Mutating an antibody Fv against an FeS cluster biogenesis protein

The target was an FeS cluster biogenesis domain-containing protein from Bacillaceae, possibly a single domain of it: MKLEISQEAAQWYKEELELQANQSLRLFVRYGGVGGLQPGFSLAVKPEQPKEPLTQTSKEEITFYIEEEDSWYFDGHDLTVKYDASLDEPSFDYNETA

The starting binder was an antibody Fv with a heavy chain (HC) and a light chain (LC): VH: EVQLVQSGGGLVKPGGSLRLSCAASGISISDYGMSWVRQAPGKGLEWVSVISVLGITLYADSVKGRFTISRDNSKNTLYLQMNSLRAEDTAVYYCARVLLNETGTTSMDYWGQGTLVTVSS VL: DIQMTQSPSSLSASVGDRVTITCRASQSIENYLNWYQQKPGKAPKLLIYAASNLQSGVPSRFSGSGSETEFTLTISSLHPDDFATYYCQQTYDANSLTFGQGTKVEIK

Modelled complex:
Amino acid sequence: MKLEISQEAAQWYKEELELQANQSLRLFVRYGGVGGLQPGFSLAVKPEQPKEPLTQTSKEEITFYIEEEDSWYFDGHDLTVKYDASLDEPSFDYNETA
Amino acid sequence: EVQLVQSGGGLVKPGGSLRLSCAASGISISDYGMSWVRQAPGKGLEWVSVISVLGITLYADSVKGRFTISRDNSKNTLYLQMNSLRAEDTAVYYCARVLLNETGTTSMDYWGQGTLVTVSS
Amino acid sequence: DIQMTQSPSSLSASVGDRVTITCRASQSIENYLNWYQQKPGKAPKLLIYAASNLQSGVPSRFSGSGSETEFTLTISSLHPDDFATYYCQQTYDANSLTFGQGTKVEIK
Repeated sequence: MKLEISQEAAQWYKEELELQANQSLRLFVRYGGVGGLQPGFSLAVKPEQPKEPLTQTSKEEITFYIEEEDSWYFDGHDLTVKYDASLDEPSFDYNETA
Repeated sequence: EVQLVQSGGGLVKPGGSLRLSCAASGISISDYGMSWVRQAPGKGLEWVSVISVLGITLYADSVKGRFTISRDNSKNTLYLQMNSLRAEDTAVYYCARVLLNETGTTSMDYWGQGTLVTVSS
Repeated sequence: DIQMTQSPSSLSASVGDRVTITCRASQSIENYLNWYQQKPGKAPKLLIYAASNLQSGVPSRFSGSGSETEFTLTISSLHPDDFATYYCQQTYDANSLTFGQGTKVEIK
């Protein structure tokens, strides 16, 4: 599983959450929401230090990562985090792993 | 009328096994998430497990590897298989439907009557 | 795990009183907060979902408010039927659907 994040999305998170350099941001699974990969579940974010990361990437001096305990959600998909300028918010694109 | 009717509780020795049942009527459990929640005597509510519409199963850390949530859609029944039981598993066990509300959040809106499990030497 | 802390742990009140119960989350949970009522020997009953939405069939004297980390359940005028224990619950973390420790409302 691969995690990618655009510079624009990373900058948005850094500003919105007031993150400092070398802080970590976890993408984790909540029980609720719409438009998620698994019916009834969706992704959210929180500042948190990694414990058992499944995958990670760094952008804007912030580490973005997914924990192993959330691996069930992605089931053969990669995640690309982009910025949606029309909504002024990040968006999550799920793509089957080739 | 939605009803969740539970059965299968009782007294069991440490290290033993027990299977709880939760039979639904008025809804098809294949359309919803379902959960087990327990309450030790004189204590608060503790989430135990959930099974999603598509069969994803999740467990509280205290029961991982020992408890298995499952369902039989043809019998409209939810199960909790409890193995390697310990004294701290003594509780009333409730089953509940997990509903995805119009708000996009989830809640447990129908509950069974509860089944007592006592783990004692 | 997201910790859910209720206050007070118990309270005594009279019929007709306004009662307020607070639930605090150890991190933001947006509005993924439910309130339940439980009477002795009975299953919990859902009162409020998504922090502020009244469940069908629940009397309008119950209301919920708050978001992110701090939430409040209010009973505007206490009825005899309202003496019970109240629990908040978050469903924000799919891996751990934790409840608060409970608030017991007793007759004065």

The site centred on a target strand running from Phe28 to Tyr31 and the loop residues Gly32 and Gly33 after it. Around these lay Gln38, Pro39 and Gly40 in a loop, Phe41 and Lys46 in strand segments, and the helical Glu69, Asp70 and Trp72. Residues are numbered sequentially along each chain, not by an antibody scheme, and those without HC or LC belong to the target. Every structure and effect on binding here was computed, so each is a model's plausible guess and not a measurement.

Design 1. The mutations were LC Y92Q+A94I, both in CDR-L3. LC Tyr92 had rested against Phe28, Arg30 and Ala44. LC Ala94 had formed a backbone hydrogen bond with Val29 while nestling among Val29, Arg30, Tyr31, Phe41 and Trp72. The pair came out far behind the starting design in the prediction. No reliable binding arrangement emerged. Losing an aromatic surface, crowding the alanine's niche, or both could have been responsible.

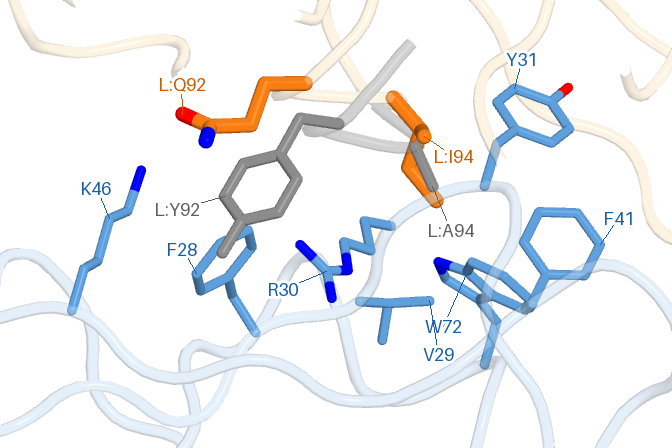
LC Y92Q+A94I is shown near Phe28, Val29, Arg30, Tyr31, Phe41 and Trp72, with old side chains gray, new ones orange and target residues blue. Dashes in these pictures mark polar contacts in a single prediction; the discussion ignores those that don't recur across predictions.

Design 2. HC I56K replaced a CDR-H2 isoleucine that lay against Gln38 and Trp72. This mutation was expected to reduce affinity sharply. The model could not place the antibody with confidence, perhaps because a flexible, charged lysine was a poor substitute for a compact hydrocarbon beside the tryptophan ring.

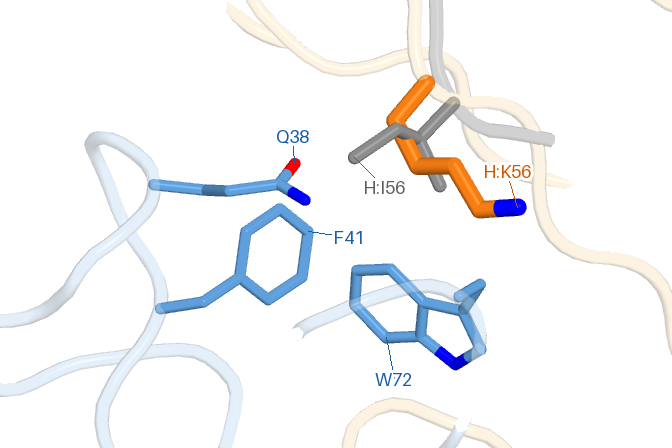
HC I56K is shown with Gln38, Phe41 and Trp72.

Design 3. LC A94W, on its own, put the largest side chain where alanine had sat among Val29, Arg30, Tyr31, Phe41 and Trp72. It underperformed badly in silico and gave no trustworthy complex. A niche that closely surrounded a methyl group probably could not take an indole without pushing the bonded backbones apart. Crowding could also account for design 1.

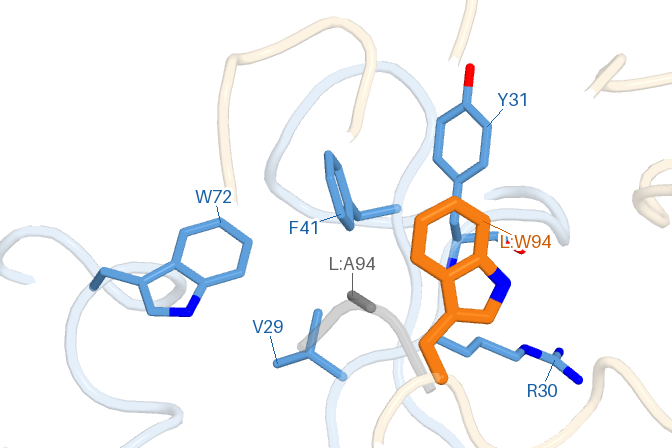
LC A94W is shown with Val29, Arg30, Tyr31, Phe41 and Trp72.

Design 4. LC Y32I changed a CDR-L1 tyrosine that lay over Arg30 and Gly32 and hydrogen-bonded to Arg30 and the Gly33 backbone. In the prediction it fell far behind the best design so far, still the starting one. The docking became uncertain. Isoleucine removed both the ring and the hydroxyl, so this design alone could not show which mattered.

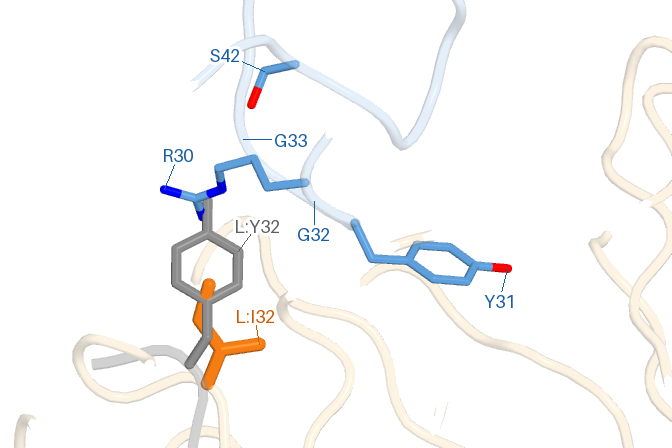
LC Y32I is shown with Arg30, Tyr31, Gly32 and Gly33.

Design 5. LC E30Y exchanged the CDR-L1 glutamate that formed a salt bridge with Arg30. A large drop in affinity was predicted, and no dependable complex was found. Although tyrosine can stack against arginine, it cannot balance the charge, which suggested that the ion pair helped anchor the light chain.

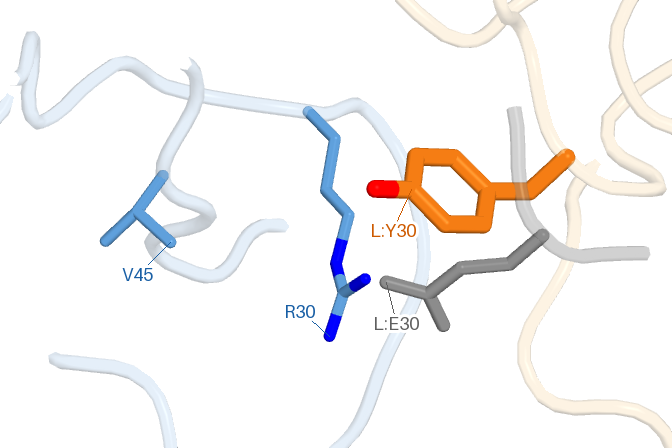
LC E30Y is shown with Arg30 and Val45.

Design 6. LC Y32V returned to the tyrosine that contacted Arg30, Gly32 and Gly33. Valine underperformed by a wide margin in silico, again leaving the binding arrangement unresolved. Like isoleucine, it branches close to the backbone and probably lacked the reach and flat face to cover this stretch.

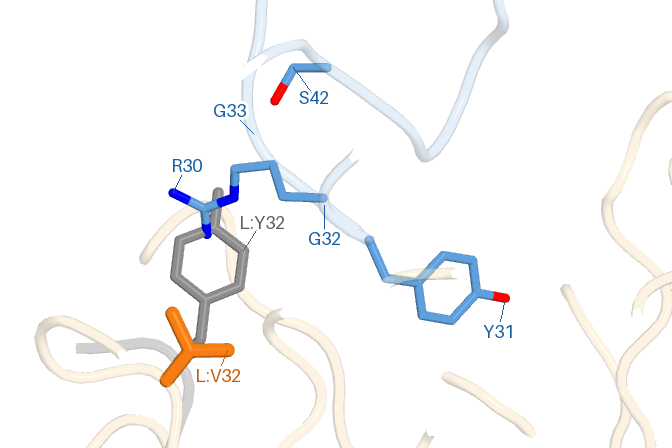
LC Y32V is shown with Arg30, Tyr31, Gly32 and Gly33.

Design 7. LC Y32Q+N95K altered that same tyrosine along with the CDR-L3 asparagine that hydrogen-bonded to Asp70 and Trp72. Together they were expected to reduce affinity greatly. Without a credible complex, the two effects could not be separated. Glutamine offered polar groups but no ring, and lysine, though complementary in charge to Asp70, may have been too long to preserve the asparagine's bonds.

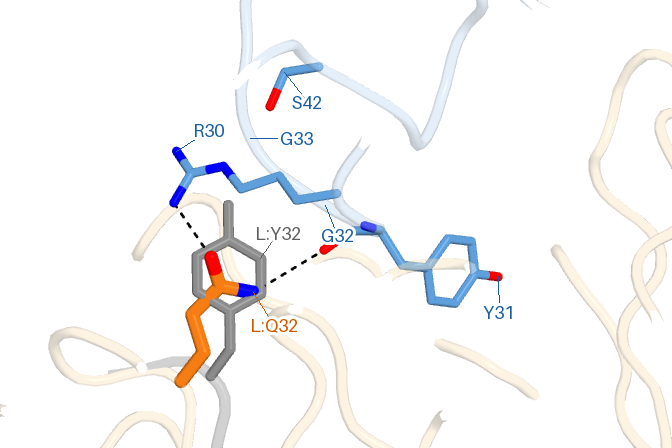
LC Y32Q is shown with Arg30, Tyr31, Gly32 and Gly33.

Design 8. HC T106S + LC Y32W combined mutations on both chains. HC Thr106, in CDR-H3, had touched Tyr31 and hydrogen-bonded to its backbone, while LC Tyr32 had contacted Arg30, Gly32 and Gly33. The pair came out ahead in the prediction and became the best design so far, so both mutations were carried forward. HC Ser106 kept the threonine's interactions. LC Trp32 spread over Arg30, Tyr31 and Gly32 without the tyrosine's hydrogen bonds. Elsewhere, HC Leu58 reached Phe41, and HC Leu100 reached Tyr31 and Gly40. Neither mutation could be credited alone, but the series at LC position 32 suggested that a broad aromatic face mattered more than a hydroxyl.

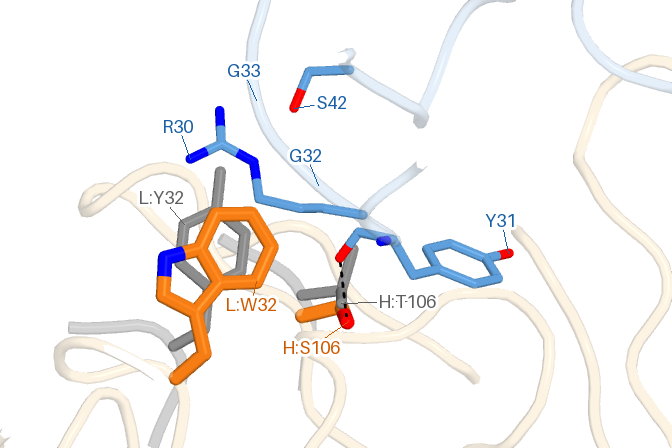
HC T106S + LC Y32W is shown with Arg30, Tyr31, Gly32 and Gly33.

Design 9. HC I56P placed proline where isoleucine touched Gln38 and Trp72. It underperformed design 8 in silico. Proline still met Trp72 but lost Gln38, and nearby HC Leu58 slipped off Phe41. Proline's shorter reach and constrained backbone may have loosened CDR-H2. Taken with design 2, this pointed to a need for a nonpolar side chain of adequate length.

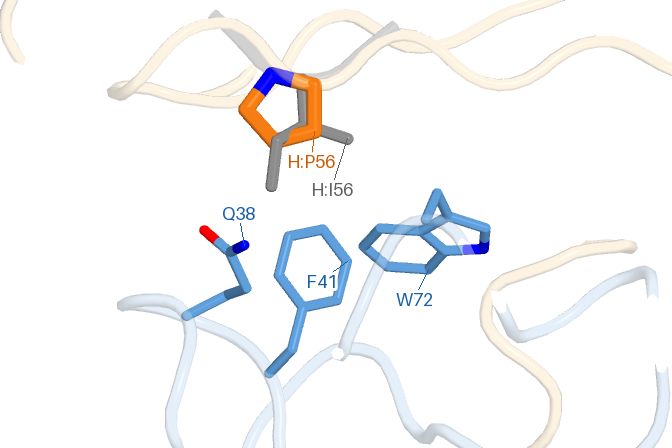
HC I56P is shown with Gln38, Phe41 and Trp72.

Design 10. HC L58D substituted aspartate for the CDR-H2 leucine lying against Phe41 and Trp72. Predicted affinity fell steeply, and the model settled on no convincing complex. A carboxylate beside these rings would probably have given up water with little compensation, while also removing hydrophobic contact.

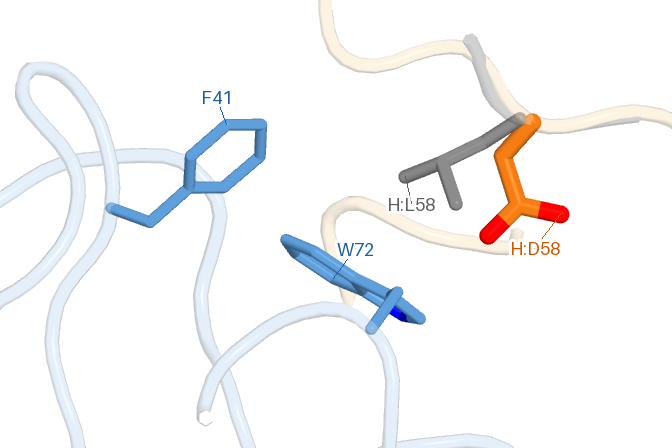
HC L58D, laid onto the earlier design's pose, is shown with Phe41 and Trp72.

Design 11. HC L100V shortened a CDR-H3 leucine that contacted Tyr31 and Gly40. This design outperformed design 8 in silico and took over as the best design so far. Valine retained both contacts and added Gly32. Because glycines leave the backbone exposed, a compact side chain may have fitted more closely against this surface.

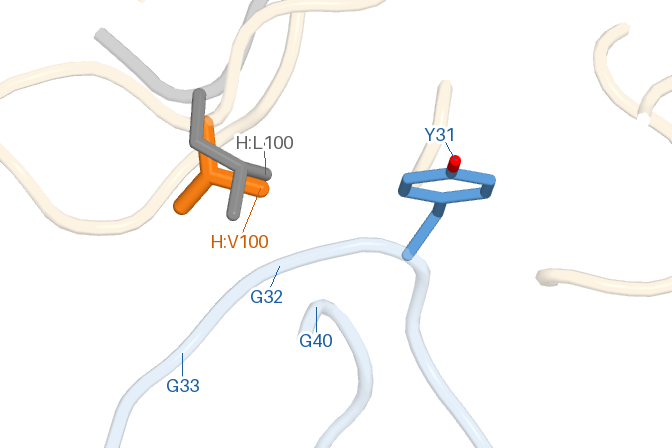
HC L100V is shown with Tyr31, Gly32, Gly33 and Gly40.

Design 12. HC S106R replaced the serine that touched Tyr31 and hydrogen-bonded to its backbone. The prediction put it far behind design 11. Arginine still touched Tyr31, but the hydrogen bond vanished and the antibody shifted. HC Val50, HC Ser52 and HC Leu54 lost Tyr31, Phe41 and Pro39, respectively. A backbone bond formed between LC Tyr92 and Tyr31, and HC Lys64 paired with Glu69, although HC Asp61 also approached that like charge. Arginine was probably too bulky for a spot that accommodated serine or threonine.

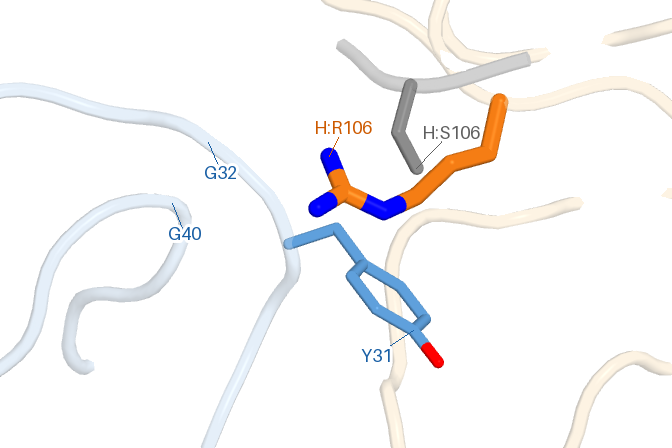
HC S106R is shown with Tyr31, Gly32 and Gly40.

Design 13. HC L54G removed the side chain of a CDR-H2 leucine that leaned on Pro39. The mutation was expected to enhance affinity and was kept, making this the best design so far. Glycine only grazed Pro39, but HC Ile56 gained contact with Phe41. Less bulk or greater backbone freedom may have let the loop settle toward the aromatic patch.

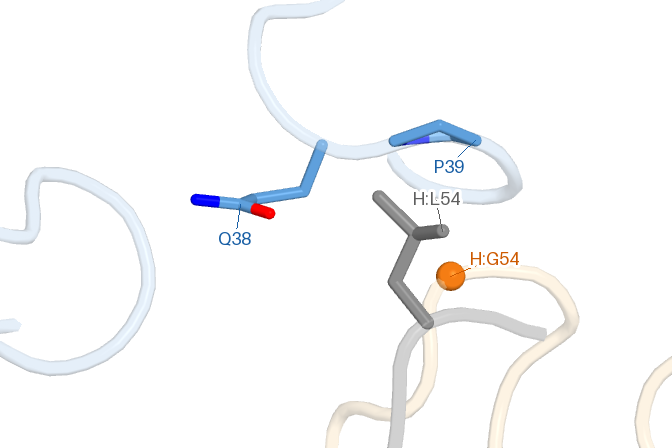
HC L54G is shown with Gln38 and Pro39.

Design 14. HC G104A + LC T91I changed a CDR-H3 glycine and a CDR-L3 threonine, which made backbone-to-backbone hydrogen bonds with Gly33 and Tyr31, respectively. The combination came out behind design 13 in the prediction. HC Ala104 kept its bond and added packing against Gly33, whereas LC Ile91 lost its bond and had little contact left with Tyr31. That loss was a plausible cause, though neither mutation was tested alone.

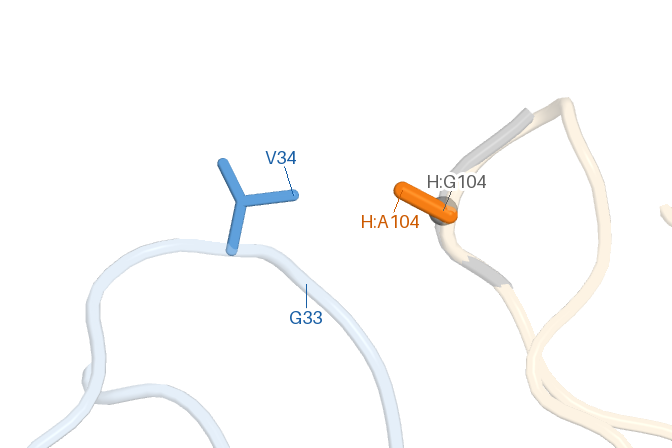
HC G104A is shown with Gly33 and Val34.

Design 15. HC V53I lengthened a CDR-H2 valine that sat against Pro39. It performed about level with design 13 in silico and was not retained. Isoleucine made the same contact, so its extra carbon apparently found nothing useful to touch.

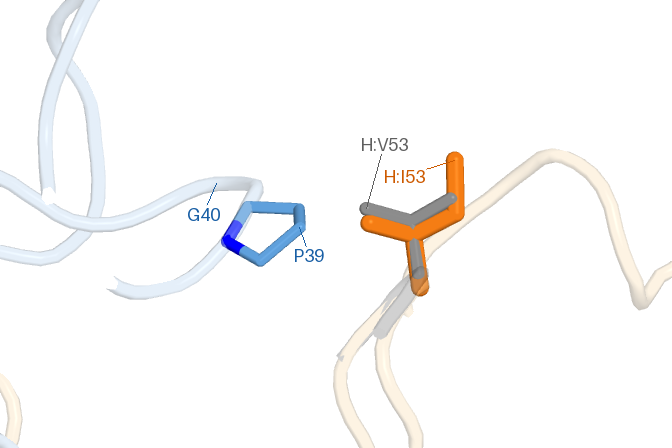
HC V53I is shown with Pro39 and Gly40.

The best design overall was design 13, carrying HC L54G+L100V+T106S and LC Y32W. It came out far ahead of the start in the prediction, with a confidently modelled interface: VH: EVQLVQSGGGLVKPGGSLRLSCAASGISISDYGMSWVRQAPGKGLEWVSVISVGGITLYADSVKGRFTISRDNSKNTLYLQMNSLRAEDTAVYYCARVLVNETGTSSMDYWGQGTLVTVSS VL: DIQMTQSPSSLSASVGDRVTITCRASQSIENWLNWYQQKPGKAPKLLIYAASNLQSGVPSRFSGSGSETEFTLTISSLHPDDFATYYCQQTYDANSLTFGQGTKVEIK

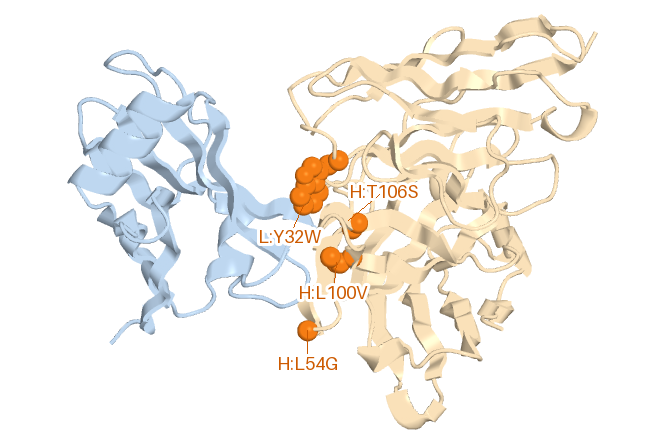
The final complex is shown with the target pale blue, the binder pale orange and side chains that differ from the start as orange spheres.

The predictions favored a binder that followed the target backbone closely from Val29 to Gly33, with hydrogen bonds from LC Ala94, LC Thr91, HC Ser106 and HC Gly104. This called for small side chains, especially alanine at LC 94 and serine or threonine at HC 106. Along the same stretch, they favored a large aromatic at LC 32 and a compact valine at HC 100. They also supported keeping the glutamate at LC 30, which paired with Arg30 in the starting design.

Against Phe41 and Trp72, the preferred residues were the aliphatic HC Ile56 and HC Leu58. Near Pro39, glycine was favored over leucine at HC 54, and either valine or isoleucine served at HC 53. LC Tyr92 and LC Asn95 also held contacts worth preserving, though each was changed only in a pair. The predictions argued against bulk at LC 94 or HC 106, nonaromatic residues at LC 32, charge at HC 56 or HC 58, and proline at HC 56.